Replacements in a nanobody against a bacterial hydrolase

The target is a bacterial hydrolase, or possibly one domain of it: MNFNDKLILAIDFDGTIVDDAYPKIGRPKLFAFETLKRLQQDGHRLILWTYRSDVRLQEAVDFCQDNGLNFYAVNRSFPEEEFDSSKSRKIHADLFIDDRNIGGFIGWGEVYQILSNPNYNPLKLEKKKGFFYFFRR

The starting nanobody, numbered sequentially along its chain: EVQLVESGGGLVQPGGSLRLSCAASGYPFEKLDFGWYRQAPGKGREFVAAILWEGVLLYADSVKGRFTISRDNSKNTVYLQMNSLRAEDTAVYYCAATESSRDTYDYWGQGTQVTVSS

Computed backbone of the complex, before any changes:
């Protein structure tokens, strides 16, 4: 992956931007908004990708807006996309940042390093030193 | 479990300087992301600065150019150097930390008061 490329990032809300307290909005996770705003400043596009719908979705969007974060699109691949039952339900994004991955949520510090430091290898920072050496070879 | 203890707060005149310290224990210091938040009377808690474990620095726009966050791994301590202080910088300053590689808990200190007043 070329870390200088501008990416489309799909961002989950509950358990990722905030602590999961669905249907209520939990506490913001440390550095979540600051990291996301910095990624937007770096030129990345952010899609809010959440299982929230209707009123609960609007609450999440409004909460993010009150914290200075506006998404490129919400639960869609681009702003103008209209529902079409012949199309895939999965949005098109380059990366998905979510707490429901097999490895869990990696933390906002880790997310920023992965996306902003071309020399950073997240597997070696989670693994033993010997494992790090093998990946570099 | 991470424990955070802030120090260095106090009373200072406008234009003055203070250096806040945050001593951390209970986890490998070099594996933590650190930040400072502040809360003025009658207001919500707001972000000030962060230093991510690979040395990445984030600053609120209101403090850029005046505040510098740093860390000293040999002392397990994070610093906030505050220069050109203004009355609006008056707040309780909180150190915060989270694990850089797996974010399951956020840790907070008890806070230290900074008062900018003539």
């Amino acid at each position: 992956m070329n870390f200088n490329d501008k990416l489309i990032l799909a961002i989950d809300f509950d358990g990722t931007i905030v602590d999961d307290a669905y249907p209520k909005i939990g506490r913001p996770k440390l550095f979540a908004f600051e990291t996301l705003k910095r990624l937007q400043q770096d030129g990345h596009r952010l899609i809010l990708w959440t299982y929230r719908s209707d009123v609960r979705l609007q609450e999440a969007v409004d909460f993010c807006q009150d914290n200075g974060l506006n998404f490129y699109a919400v639960n869609r691949s681009f702003p103008e996309e209209e529902f079409d039952s012949s199309k895939s339900r999965k949005i098109h994004a380059d990366l998905f940042i979510d707490d429901r991955n097999i490895g869990g949520f990696i933390g906002w510090g880790e997310v920023y390093q992965i996306l902003s430091n071309p020399n950073y290898n997240p597997l070696k920072l989670e693994k033993k030193k010997g494992f790090f050496y093998f990946f570099r070879r | 479990e991470v424990q955070l203890v802030e120090s260095g707060g106090g009373l200072v005149q406008p234009g003055g300087s203070l250096r806040l310290s945050c001593a951390a224990s209970g986890y490998p210091f070099e594996k933590l992301d650190f930040g400072w938040y502040r809360q003025a009377p009658g207001k919500g808690r707001e972000f000030v600065a962060a230093i991510l474990w690979e040395g990445v620095l984030l600053y609120a726009d209101s403090v850029k150019g005046r505040f510098t966050i740093s860390r000293d791994n040999s002392k397990n301590t994070v610093y906030l150097q505050m220069n050109s202080l203004r009355a609006e910088d008056t707040a309780v300053y909180y150190c915060a930390a989270t694990e850089s590689s797996r974010d399951t808990y956020d840790y907070w200190g008890q806070g230290t008061q900074v008062t900018v007043s003539s």

Every structure and binding outcome here is computed, and none is measured.

Round 1. What does Ser100Arg, in the binder's CDR3, do to the starting design?

Prediction: The replacement is predicted to be beneficial, and this design becomes the current lead. Serine and arginine alike only graze the target's Ile106 and Glu110. A positive charge near Glu110 might help, but no steady salt bridge appears, so the contacts leave the gain unexplained.

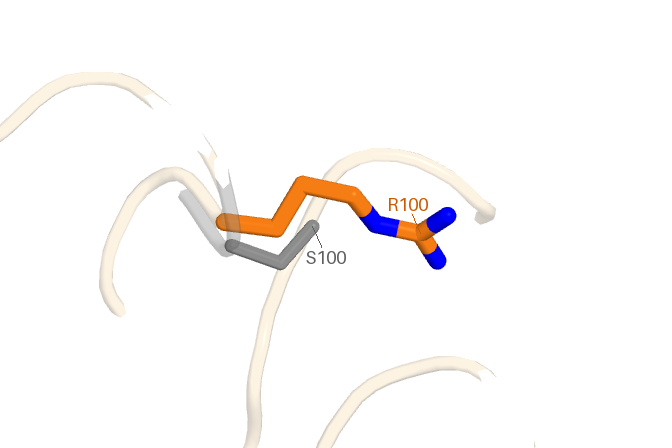
Ser100Arg, with no target residue close enough to draw; close-ups show the old side chain in gray, the new in orange and target residues in blue. These views use one predicted model apiece and draw its polar contacts as dashes; only those that persist from model to model count as bonds in the text.

Round 2. How does Val56Asn in CDR2 compare with the current lead?

Prediction: Predicted affinity is about the same, and valine stays. Valine rests against the target's Tyr112, whereas the polar asparagine leans on neighboring Gln113. Other binder contacts are both gained and lost, suggesting an even trade.

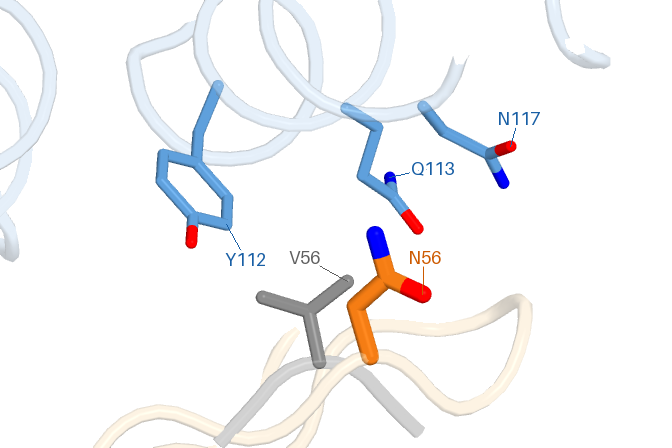
Val56Asn beside target residues Tyr112, Gln113 and Asn117.

Round 3. What follows from Thr98Leu with Asp103Trp, both in CDR3?

Prediction: The pair is computed to be strongly unfavorable and is dropped. Thr98 touches the target's Leu30 and Phe31, while leucine keeps only Phe31. Asp103 shares a backbone hydrogen bond with target Phe105, but tryptophan finds no lasting partner. Binder Asp106 also loses its hydrogen bond to the Leu30 backbone, although binder Arg100 gains a salt bridge to target Glu110. The added bulk may displace the loop, with neither replacement singled out.

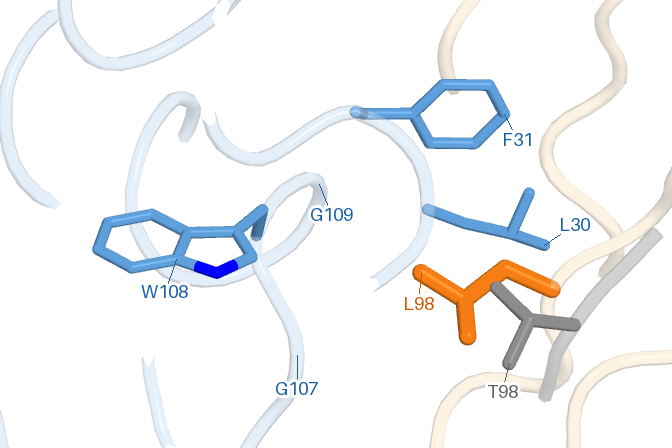
Thr98Leu near target residues Leu30, Phe31 and Gly109.

Round 4. How does CDR3 take Ser101Phe together with Asp103Pro?

Prediction: Predicted affinity rises, and both replacements enter the current lead. Ser101 only brushes the target's Ile106, whereas the phenylalanine ring lies against Ile106 and Glu110. Proline, which has no backbone NH, gives up the hydrogen bond to target Phe105 and sits against Gly107. Added nonpolar contact and a stiffer loop are plausible reasons, but the credit belongs to the pair.

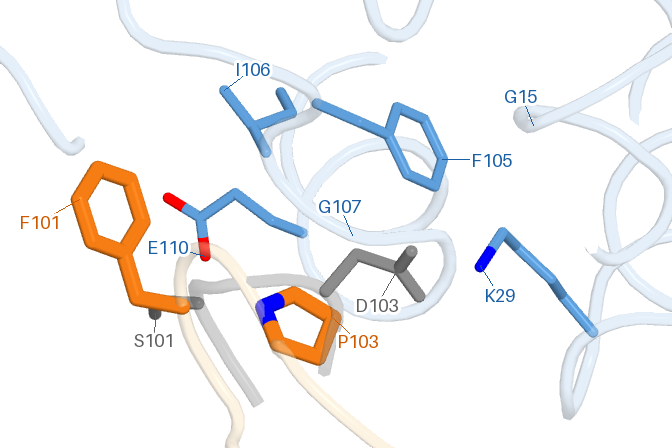
Ser101Phe and Asp103Pro with target residues Phe105, Ile106, Gly107 and Glu110.

Round 5. What happens with Asp33Lys in CDR1 plus Pro103Tyr in CDR3?

Prediction: Predicted affinity falls sharply, and neither is kept. In the current lead, Asp33 lightly touches the target's Phe31 and Gly109, and Pro103 meets Gly107. The variant cannot be placed reliably on the target, so its contacts offer no explanation. The charge reversal, the larger ring or both could be responsible.

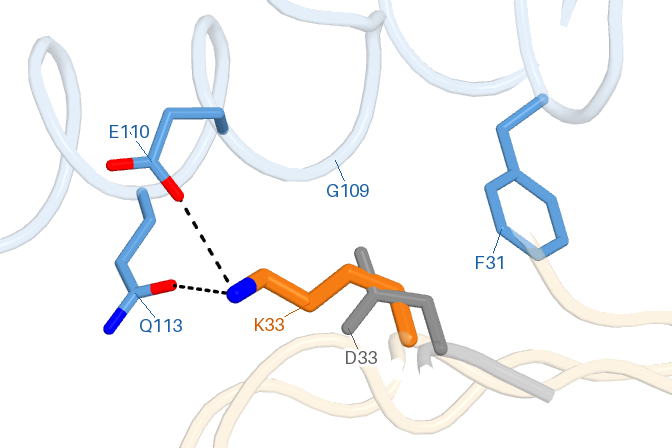
Asp33Lys near target residues Phe31, Gly109, Glu110 and Gln113.

Round 6. What is the effect of Arg100Gly and Arg102Tyr in CDR3?

Prediction: Together they are predicted to be strongly deleterious, so both arginines remain. Position 100 makes only glancing contact either way. Arg102 touches the target's Gly103, hydrogen-bonds to its backbone and pairs backbone to backbone with Ile106; tyrosine merely skims Gly103 and Phe105. Binder Phe101 and Pro103 lose their hold on target Ile106 and Gly107. The loop seems to loosen, which a flexible glycine or a poorly fitting ring could cause.

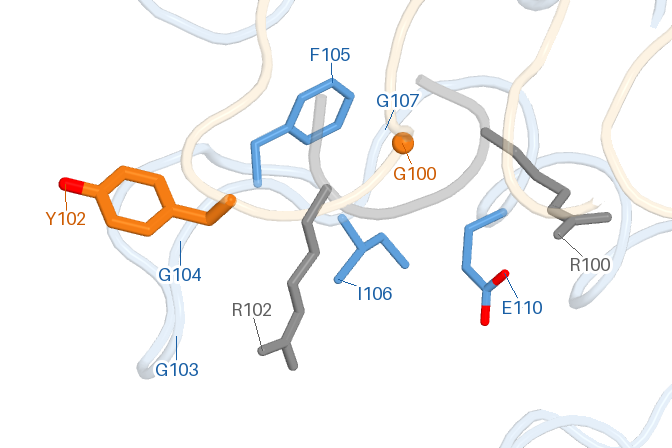
Arg100Gly and Arg102Tyr with target residues Gly103, Phe105, Ile106 and Glu110.

Round 7. Where do Thr98Asp and Phe101His leave the design?

Prediction: The CDR3 pair is predicted to be neutral and is not carried forward. Aspartate touches the target's Leu30, as threonine does. Histidine exchanges the ring's contacts with target Ile106 and Glu110 for a hydrogen bond to Glu110, so a polar bond may make up for lost nonpolar contact.

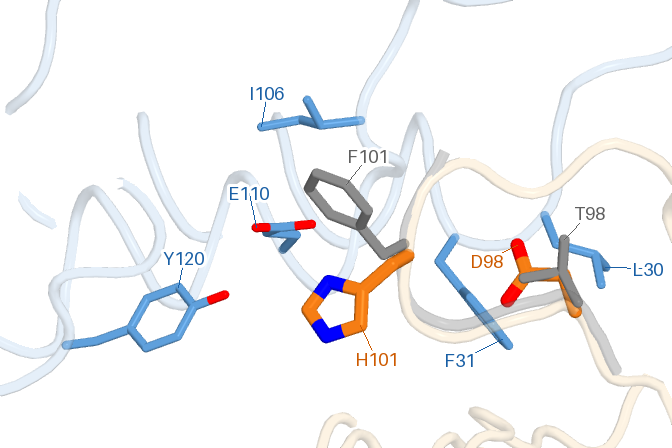
Thr98Asp and Phe101His with target residues Leu30, Phe31, Ile106 and Glu110.

Round 8. What about Trp53Ser in CDR2 with Arg102Thr in CDR3?

Prediction: Predicted affinity hardly moves, and the current lead stands. Position 53 loses its backbone hydrogen bond to the target's Gln113. Threonine gives up the arginine's contacts with target Gly103 but keeps the backbone pairing with Ile106. Set beside round 6, this suggests that the pairing matters more than the arginine side chain.

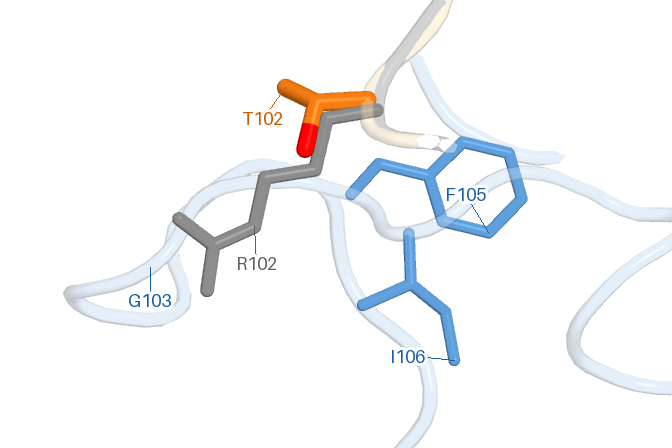
Arg102Thr beside target residues Gly103, Phe105 and Ile106.

Round 9. How does Pro103Arg fare on its own?

Prediction: It is computed to be highly unfavorable, and proline stays. Proline's contact with the target's Gly107 gives way to fleeting touches on Gly103 and Phe105. Next door, binder Arg102 loses its hydrogen bonds to target Gly103 and Ile106. A compact residue at 103 probably helps seat this stretch of CDR3, which also fits the tryptophan and tyrosine results.

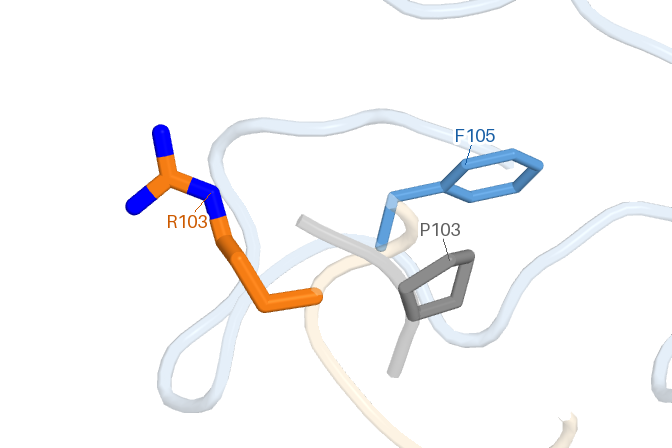
Pro103Arg near target residue Phe105, with the old binder laid onto the new pose.

Round 10. What does Leu52Phe in CDR2 do?

Prediction: Predicted affinity is higher, and Phe52 joins the current lead. Leucine contacts the target's Phe31, Gly109 and Tyr112. Phenylalanine keeps these and also reaches Thr35 and Gln113, so its broad nonpolar ring appears to fill the space between the target's helices better. The backbone hydrogen bond to Gln113 passes from binder Trp53 to Glu54.

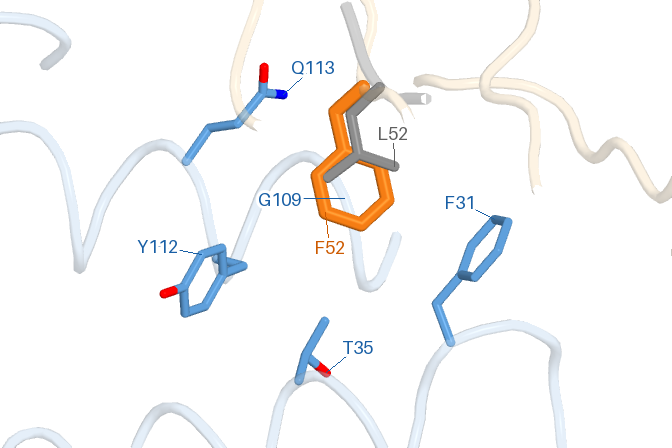
Leu52Phe among target residues Phe31, Thr35, Gly109, Tyr112 and Gln113.

Round 11. What comes of Glu54Ala in CDR2?

Prediction: The replacement is predicted to be neutral and is set aside. Alanine loses the glutamate's packing against the target's Gln113 but retains the backbone hydrogen bond to it and still touches Tyr120. A main-chain bond needs no particular side chain, which may explain the tolerance.

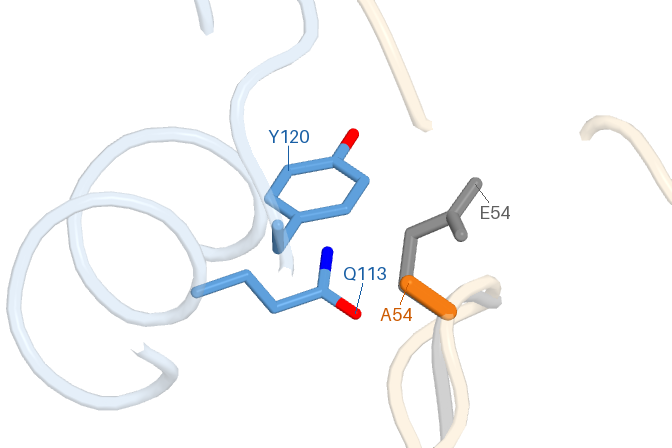
Glu54Ala beside target residues Gln113 and Tyr120.

Round 12. How does Thr98Leu do when paired with Asp106Val in CDR3?

Prediction: Predicted affinity is much lower, and the pair is discarded. Leucine keeps threonine's contacts with the target's Leu30 and Phe31. Valine still touches Leu30, but its nonpolar side chain cannot make the aspartate's hydrogen bond to that residue's backbone. The bond also vanishes in round 3, making it a likely contributor, yet both variants carry Leu98, so the causes cannot be separated.

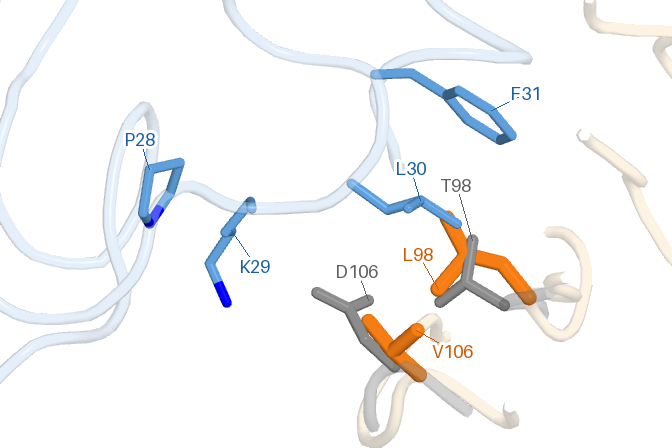
Thr98Leu and Asp106Val with target residues Lys29, Leu30 and Phe31.

Round 13. What happens when Glu54Ala and Val56Asn are combined?

Prediction: There is little change in predicted affinity, and neither is adopted. Alanine preserves the contacts with the target's Gln113 and Tyr120. Asparagine keeps valine's contacts with Tyr112 and Gln113 and adds a hydrogen bond to Asn117. Binder Phe52 and Leu58 lose touch with target Thr35, perhaps offsetting that bond.

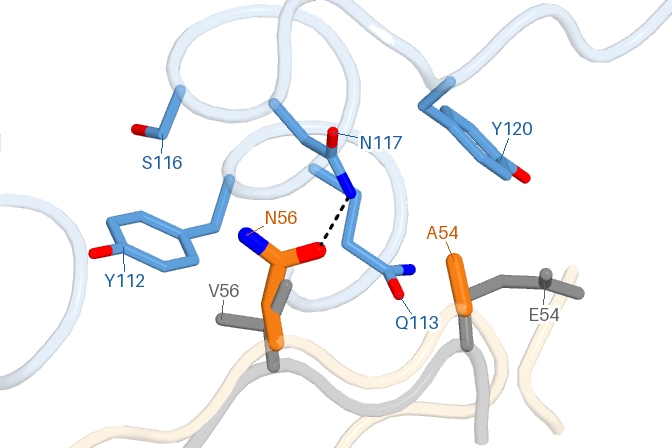
Glu54Ala and Val56Asn with target residues Tyr112, Gln113, Asn117 and Tyr120.

Round 14. What is the effect of Phe52Tyr in CDR2?

Prediction: It is predicted to be deleterious, so phenylalanine remains. Tyrosine holds on to the target's Phe31, Gly109, Tyr112 and Gln113, but both it and binder Leu58 lose Thr35. The added hydroxyl gains no hydrogen bond to the target and may be costly to bury. A new salt bridge from binder Arg100 to target Glu110 does not compensate.

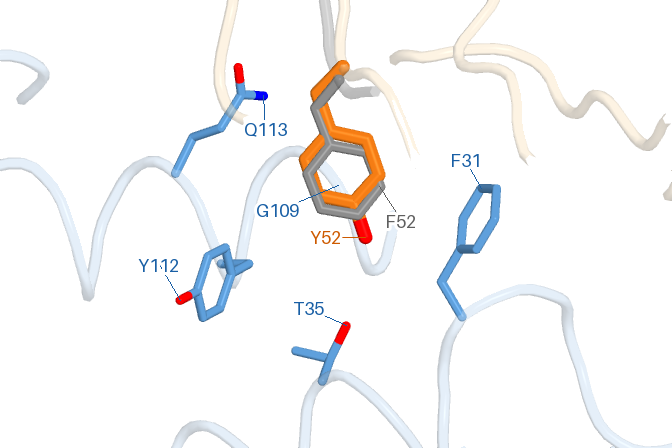
Phe52Tyr among target residues Phe31, Thr35, Gly109, Tyr112 and Gln113.

Round 15. How does Thr98Val in CDR3 compare?

Prediction: Predicted affinity stays roughly level, and threonine is retained. Valine has a similar shape without the hydroxyl, and it keeps the target's Phe31 while losing Leu30. Together with the aspartate result, this suggests that threonine's hydroxyl is dispensable.

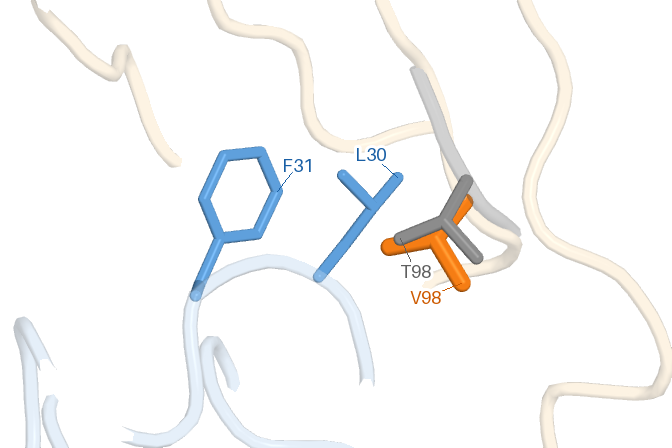
Thr98Val beside target residues Leu30 and Phe31.

Round 16. What does Trp53Thr in CDR2 change?

Prediction: The replacement is computed to be neutral, leaving the current lead as it is. Both residues have only marginal contact with the target's Gln113. As the serine in round 8 also suggests, the large ring seems to contribute little.

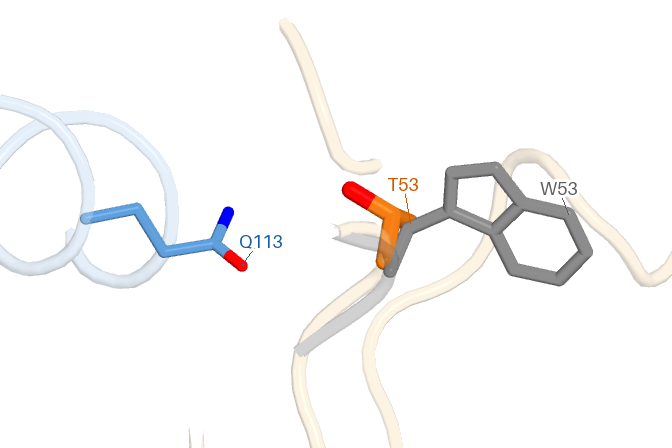
Trp53Thr near target residue Gln113.

Round 17. What follows from Thr104Asn in CDR3?

Prediction: Predicted affinity is essentially unchanged, and threonine stays. Neither small polar residue makes lasting contact with the target, so there is probably little to gain or lose.

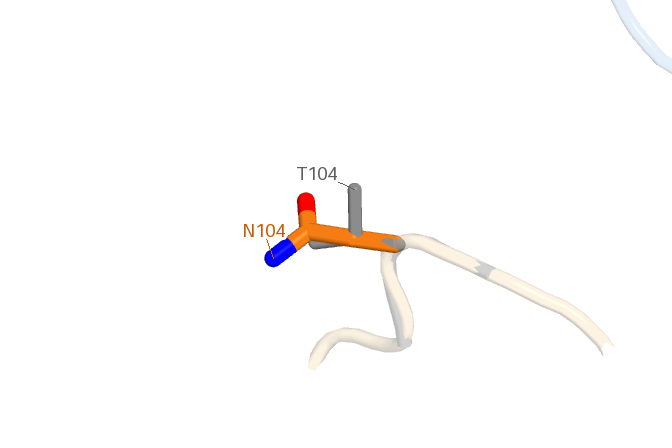
Thr104Asn, with no target residue close enough to draw.

Round 18. How does Glu54Lys in CDR2 fare?

Prediction: The charge reversal is predicted to be neutral and is not kept. Lysine makes the same backbone hydrogen bond to the target's Gln113 and likewise lies against Gln113 and Tyr120. With acidic, basic and small residues all tolerated, charge seems unimportant here.

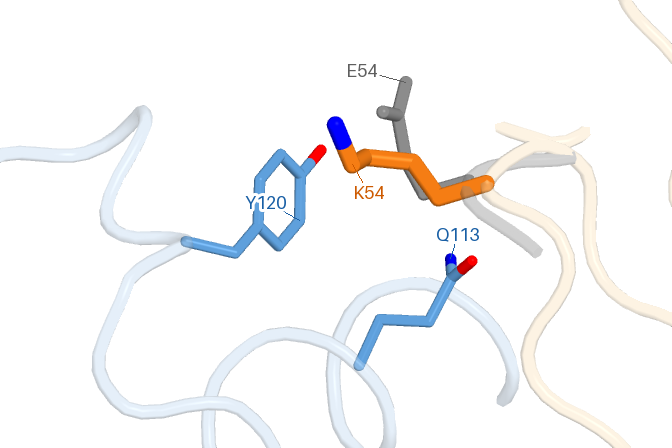
Glu54Lys beside target residues Gln113 and Tyr120.

The best design overall is the lead from round 10, carrying Leu52Phe, Ser100Arg, Ser101Phe and Asp103Pro. Its interface is modelled with confidence, and its predicted affinity is far higher than that of the starting design.

Its sequence is: EVQLVESGGGLVQPGGSLRLSCAASGYPFEKLDFGWYRQAPGKGREFVAAIFWEGVLLYADSVKGRFTISRDNSKNTVYLQMNSLRAEDTAVYYCAATERFRPTYDYWGQGTQVTVSS

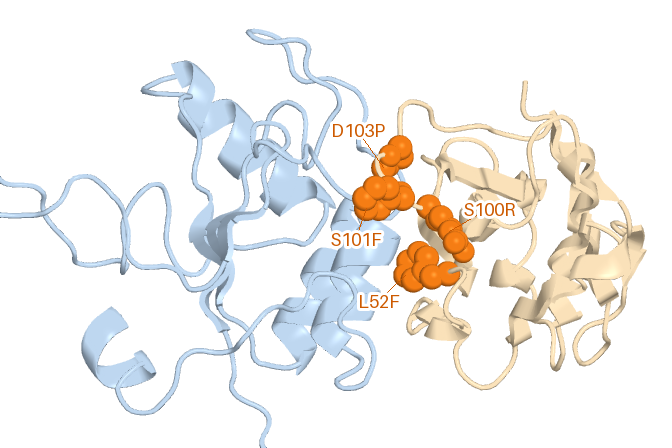
The final complex, with the target in pale blue, the binder in pale orange and the side chains that differ from the start as orange spheres.

Against this target, the predictions favor close, largely nonpolar cover over Leu30 and Phe31. The binder supplies it through Tyr37, Phe47, Ala50, Ala96, Thr98 and Trp108, while its Asp106 hydrogen-bonds to the Leu30 backbone. Binder Tyr37 also hydrogen-bonds to target Glu34, and binder Tyr59 and Asp61 engage target Arg38. Of these binder positions, only 98 and 106 are tested. At binder position 52, between the target's helices, phenylalanine is preferred to both leucine and tyrosine.

Along the target's loop from Gly103 to Gly107, the predictions favor a CDR3 with arginine rather than serine at 100, a ring at 101, a residue at 102 that preserves the backbone pairing with target Ile106, and compact proline at 103. Binder positions 53, 54, 56 and 104 tolerate the replacements tried.

The clearest things to avoid are a large side chain at binder position 103 and a hydroxyl on the ring at 52. Leu98, Val106, Lys33, Gly100 and Tyr102 in the binder also call for caution, although each appears only in a pair that is computed to be unfavorable.